The target was an Fe2OG dioxygenase domain-containing protein.

Target sequence: MLTESIEFSTTALAADARVLEQLATDGYVIVPNFMSSEHCQRLYSYSLGLGPHQWQQAGIGRADSYTTNSAVRQDKIRWLSSEYLLEQRYLQLMERLRLALNGALFMGLFDYECHLAHYPPGAFYRKHLDAFKGRSNRLLSTVLYLNDDWQPQDGGELVIYGEHGQVLETILPQAGTLVVFLSDEFIHEVKAGRRDRYSITGWYRLNTSIGGVVDPTL

Starting minibinder: MPKIFEYYAKYYSREQFKALVKQLAAMRRLIFAQMLKGKTDEEIEEFLDKQYDEGKEKLKEKEQ

Predicted complex (target, then binder):
């Protein structure tokens, strides 16, 4: 449908000193109401309208060790592409955020990749890191949740762990919440829930020529 | 120490690190302005050298 000529607006992450301060200090931040319920509903409805062939089973590992393992993760995903208008609009929003983060925190974010994620009831993703040290150019993980009226008893929480295994955050996947965290720092998991759970998970990346392409100091 | 300083220490030289944080503080960005508030130029250099060294030490502790 071409009637979804929507420009996603963002809270100005760079203008919200508290949000930027938490990211700089703690390495992660939770931004409730980053996106309006209306815009989240458009993305949610889009996700529901995708056919089964537009989803793929999510994998684990990388390169020659990449595989699917339902004992570890059980979501289905769809990588976003600028070929599709609504997906392009989301990518444009996250490009504006990339520029704001670079300007505010000088993080050298080079680009962004993301996918829709669908966890049906009972599906989970066991503890993992998004960036394996020394083998990934992912710097910041982002998760935008799309689910209206999520109740605590529905489960499906994102749990973020600190370096000593303690729980730092337990986050319900409520529509409009954006979670951002350093990809190589925070072990996290998705707990099983009672409802279909939709999100957009993505990563800001450093230059593929091994970070610091402007000034390679590695 | 702010978590982002570990990132800066990983990817920037000592002199780049110090210039970066001073620039952020001068722009009155976030906690950076507060961290340097009221310090002399000598105290700022000492503080930033210490922060860079701590960031490097933290990276070593993570075992790579």

Every structure and binding effect here was computed, with none measured.

## Candidate 1

We began with binder tyrosine 7 to leucine, and predicted binding stayed about level. Leucine gave up a hydrogen bond to the target's Met107 backbone but still rested against Met107 and Leu139. With new contacts forming elsewhere, that bond seemed dispensable. The starting design remained our template, the best so far.

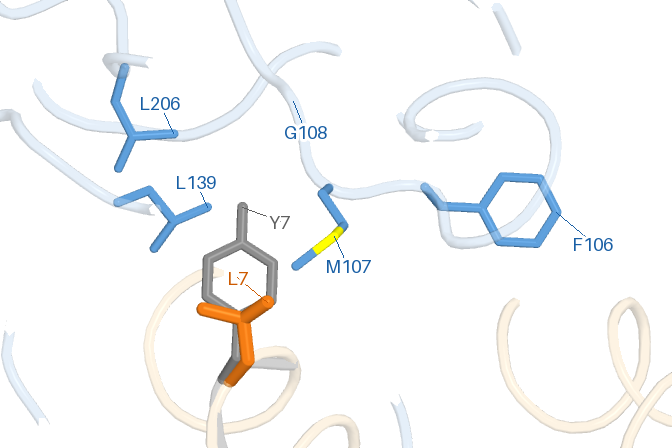
Tyrosine 7 to leucine, old side chain gray and new orange, with target residues including Met107 and Leu139 in blue. The close-ups each come from a single predicted structure, whose polar contacts are dashed; the text counts only contacts that most of the models share.

## Candidate 2

Proline 2 to tyrosine, isoleucine 4 to valine and tyrosine 7 to histidine made a far poorer predicted binder. Binder Ile4 and Tyr7 had both leaned on target Met107, so nonpolar packing may have suffered, but no reliable placement emerged to show it.

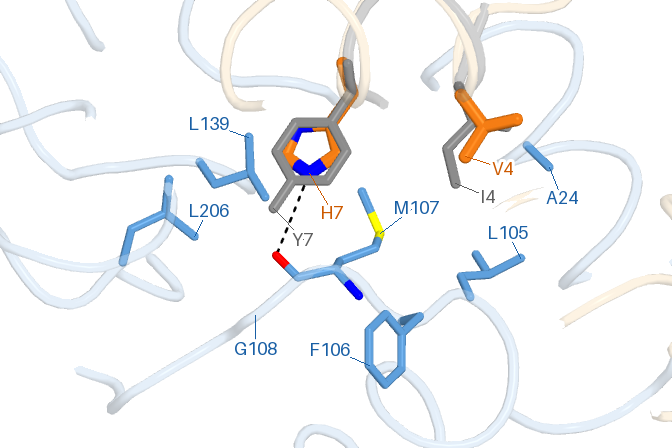
Tyrosine 7 to histidine and isoleucine 4 to valine, near target Ala24, Met107 and Leu139.

## Candidate 3

Next came isoleucine 4 to histidine, tyrosine 12 to asparagine and glutamine 23 to tryptophan, again a much poorer predicted binder. The original residues had engaged target Ala24, Met107 and Phe106. The new arrangement was uncertain, and no single mutation could be blamed.

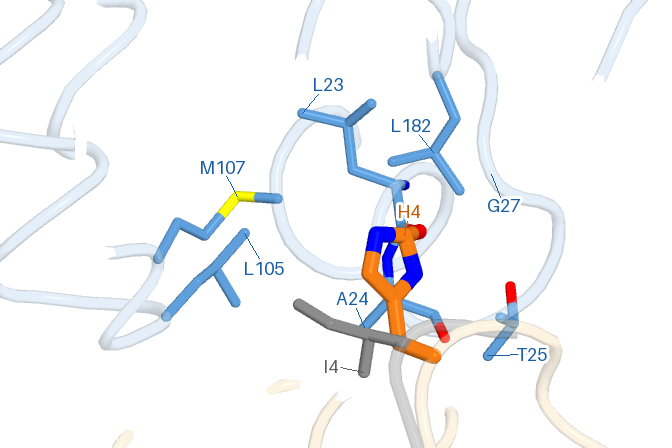
Isoleucine 4 to histidine, beside target Ala24 and Met107.

## Candidate 4

With leucine 24 to valine, leucine 30 to lysine and phenylalanine 32 to tyrosine, we got a poorer predicted binder that could not be placed confidently. The leucines had covered target Phe106, Ala17, Leu20 and Glu21, and perhaps their replacements covered them less well.

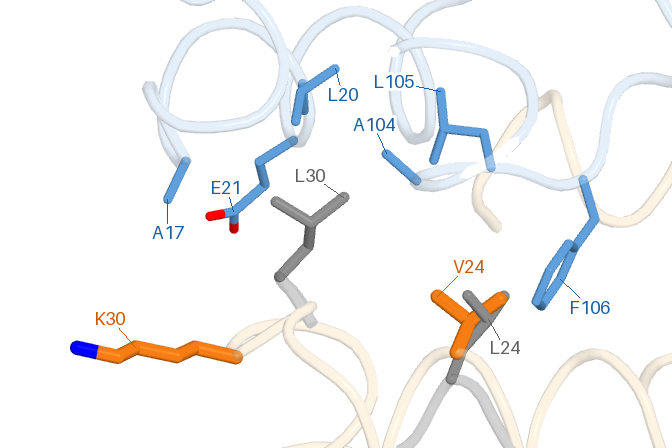
Leucine 30 to lysine and leucine 24 to valine, overlaid on the template's pose near target Leu20 and Phe106.

## Candidate 5

Lysine 62 to arginine left the prediction essentially unchanged. Arginine kept the salt bridge to target Glu185 and added Asp184, but lay near the target's positive Lys133, which may have offset the gain.

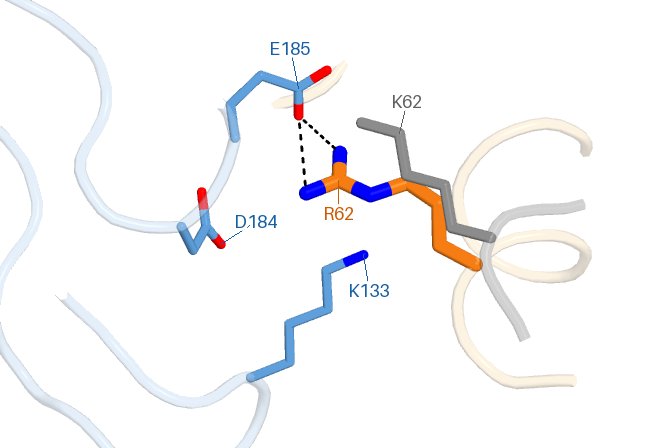
Lysine 62 to arginine, with target Lys133, Asp184 and Glu185.

## Candidate 6

Tyrosine 7 to leucine with arginine 28 to phenylalanine gave a better predicted binder, which became the template. Binder Arg28 had made no lasting contact, whereas Phe28 settled against target Ala17, Leu20, Glu21 and Leu105, partly taking over from binder Leu30. Binder Met27 also reached target Ala104 and Phe106. Since Leu7 alone had been neutral, the likely cause was the new ring covering a largely nonpolar patch.

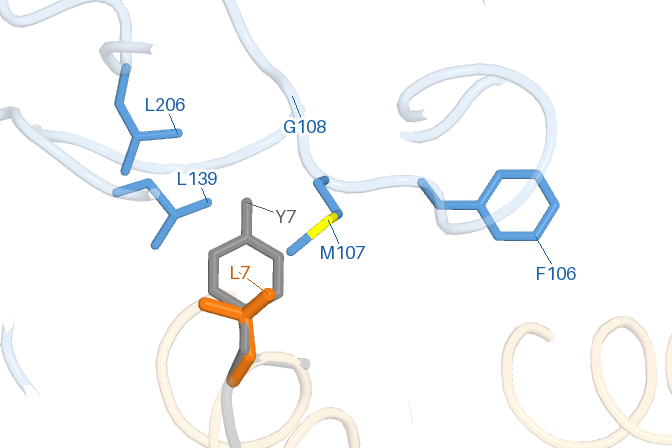
Tyrosine 7 to leucine, near target Met107 and Leu139.

## Candidate 7

Isoleucine 31 to threonine produced a better predicted binder and was carried forward. Isoleucine had touched target Glu21 and Thr25, bonding to Glu21 through its backbone. Threonine offered Glu21 a side-chain hydrogen bond instead, suggesting that a hydroxyl suited this acidic neighbor.

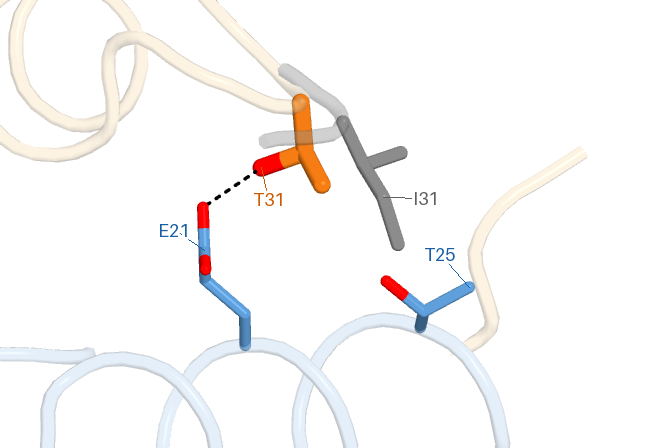
Isoleucine 31 to threonine, beside target Glu21 and Thr25.

## Candidate 8

Isoleucine 4 to tyrosine plus lysine 58 to tyrosine yielded a far poorer predicted binder, with no trustworthy pose. Binder Ile4 had nestled against target Ala24 and Met107, while Lys58 had paired with target Glu163. Crowding at position 4 was a plausible but unproven explanation.

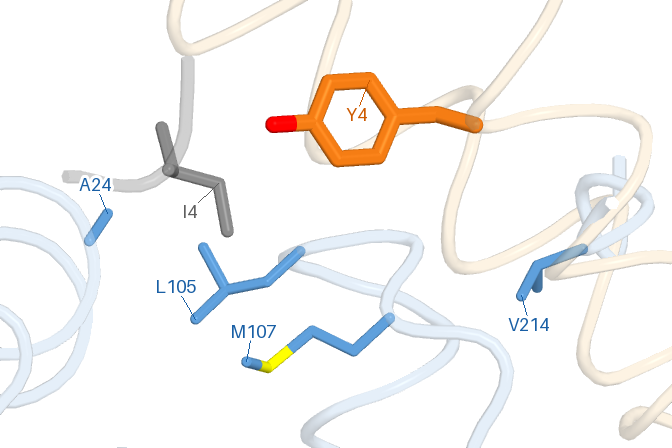
Isoleucine 4 to tyrosine, overlaid on the template's pose near target Ala24, Leu105 and Met107.

## Candidate 9

After leucine 20 to arginine, leucine 30 to valine and lysine 62 to glutamate, predicted binding was much the same. Binder Arg20 still lay against target Phe106, and position 30 still only grazed target Glu21. The charge reversal at 62 switched its salt bridge from target Glu185 to Lys133.

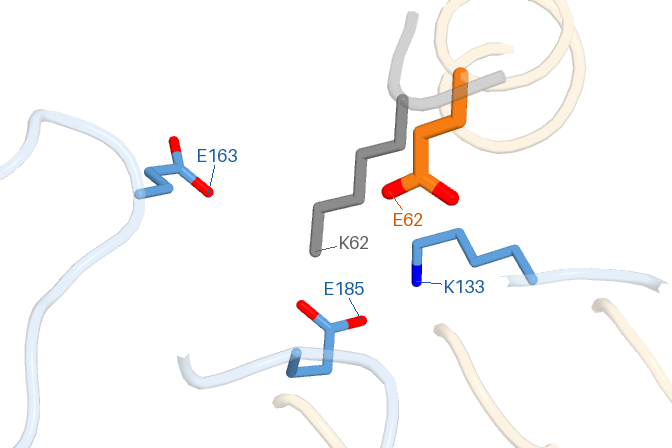
Lysine 62 to glutamate, with target Lys133 and Glu185.

## Candidate 10

Then came leucine 7 to arginine and tyrosine 8 to glutamate. This was a much poorer predicted binder, its position unresolved. The old side chains had met target Met107, Leu139 and Phe106, a greasy surface where burying charges was probably costly.

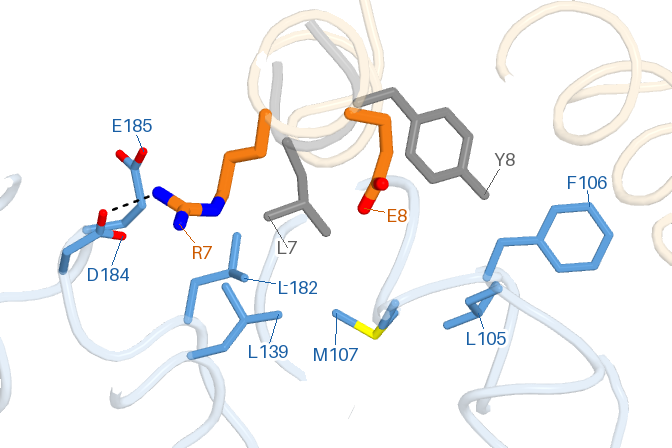
Leucine 7 to arginine and tyrosine 8 to glutamate, near target Phe106, Met107 and Leu139.

## Candidate 11

Lysine 58 to arginine made neither a better nor a poorer predicted binder. The salt bridge to target Glu163 vanished with nothing steady in its place, so it had apparently contributed little.

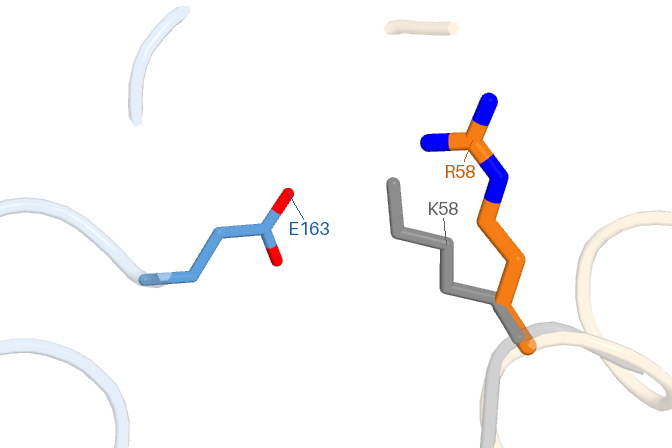
Lysine 58 to arginine, with target Glu163.

## Candidate 12

Tyrosine 8 to glutamine gave a far poorer predicted binder. Glutamine preserved the hydrogen bond to the target's Leu105 backbone but lost contact with Phe106. Because this mutation came alone, it pointed to the packing of the aromatic ring as the valuable part.

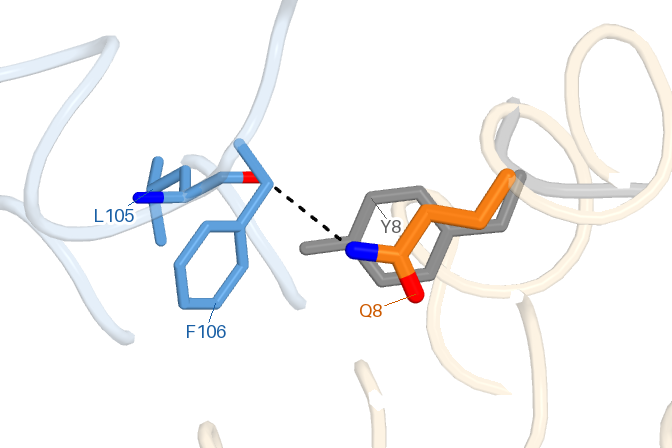
Tyrosine 8 to glutamine, beside target Leu105 and Phe106.

## Candidate 13

Pairing glutamine 23 to tyrosine with lysine 62 to glutamate gave a comparable predicted binder. Tyr23 stayed against target Phe106 and added a hydrogen bond to the Ala104 backbone, while Glu62 again paired with target Lys133. Losses elsewhere, including binder Leu24's contact with Phe106, may have balanced this.

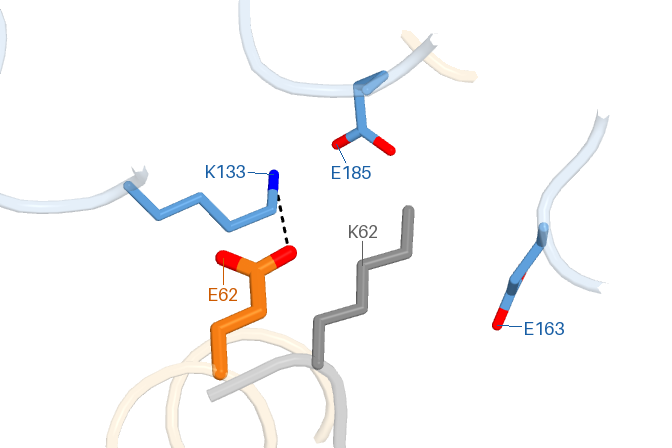
Lysine 62 to glutamate, near target Lys133, Glu163 and Glu185.

## Candidate 14

Lysine 3 to glutamate, tyrosine 8 to leucine and lysine 62 to alanine resulted in a far poorer predicted binder, lacking a dependable pose. The lysines had formed salt bridges with target Glu185, and Tyr8 had rested on target Phe106. Losing the charges, the ring or both could have been responsible.

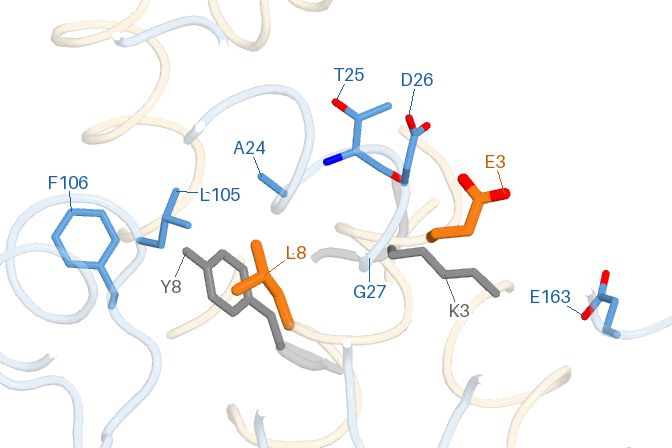
Lysine 3 to glutamate and tyrosine 8 to leucine, overlaid on the template's pose near target Asp26 and Phe106.

## Candidate 15

Glutamate 6 to lysine hardly moved predicted binding. A like-charge encounter with target Glu185 became a salt bridge, but binder Lys10 lost its bridge to target Asp184, possibly an even trade. Candidate 7 remained the template.

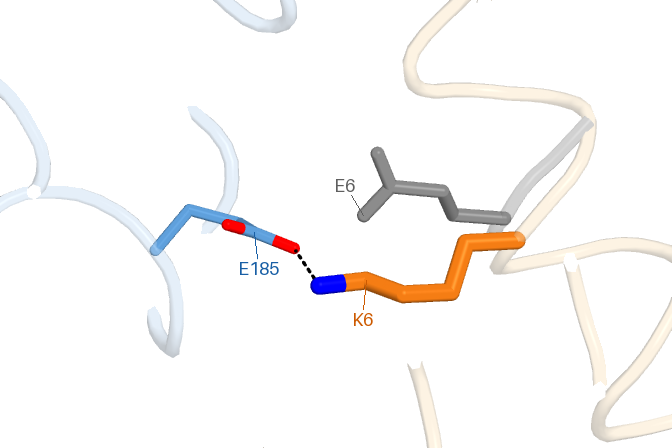
Glutamate 6 to lysine, beside target Glu185.

## Candidate 16

Together, leucine 30 to glutamate, aspartate 53 to glutamate and glycine 55 to alanine made a better predicted binder, our new template. Leu30 had merely brushed target Glu21. Glu30 reached target Arg18, despite lying near Glu21's like charge, and binder Phe32 gained packing and a backbone hydrogen bond with Glu21. Positions 53 and 55 made no stable target contact, although alanine might have steadied their helix. The credit could not be divided.

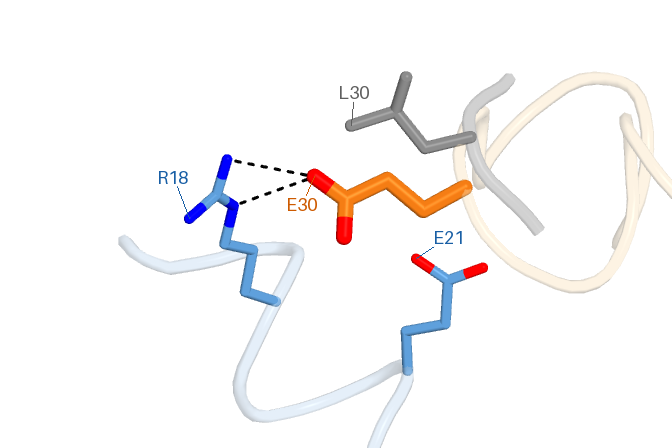
Leucine 30 to glutamate, with target Arg18 and Glu21.

## Candidate 17

Proline 2 to valine, phenylalanine 28 to lysine and phenylalanine 32 to arginine gave a much poorer predicted binder. Position 2 stayed peripheral, and Arg32 traded packing for a salt bridge to target Glu21 and a hydrogen bond to Thr25. Lys28 only skimmed target Leu20, suggesting that the new polar contacts could not replace the lost rings.

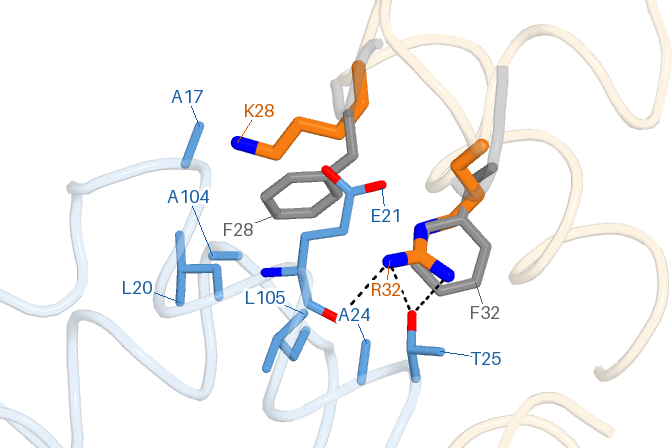
Phenylalanine 32 to arginine and phenylalanine 28 to lysine, near target Leu20, Glu21 and Thr25.

## What the predictions favored

Candidate 16 was best overall, a far better predicted binder than the start, with a confidently modelled interface. Its new residues were Leu7, Phe28, Glu30, Thr31, Glu53 and Ala55.

Final sequence: MPKIFELYAKYYSREQFKALVKQLAAMFRETFAQMLKGKTDEEIEEFLDKQYEEAKEKLKEKEQ

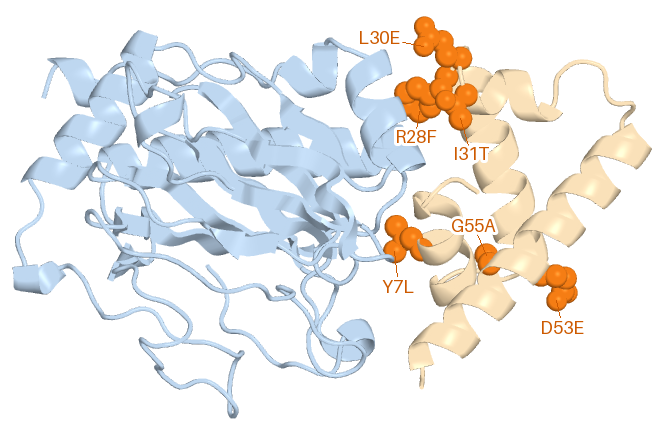
The final complex, target pale blue and binder pale orange, with side chains that differ from the start as orange spheres.

The predictions favored covering the target's nonpolar surface, with aromatic rings at binder position 8, against target Phe106, and at 28, against target Ala17, Leu20 and Leu105. Leucine or tyrosine served at 7, over target Met107 and Leu139, while binder residues 20, 23, 24 and 27 surrounded Phe106. Binder Lys3 and Ile4 made backbone hydrogen bonds around target Ala24, and a small hydroxyl side chain at 31 suited target Glu21.

Rearranging salt bridges at binder positions 6, 58 and 62 brought no clear predicted gain. The predictions argued against removing the ring at 8 and, on evidence from combined mutations only, against replacing Ile4 or putting charges at 7, 8 or 28.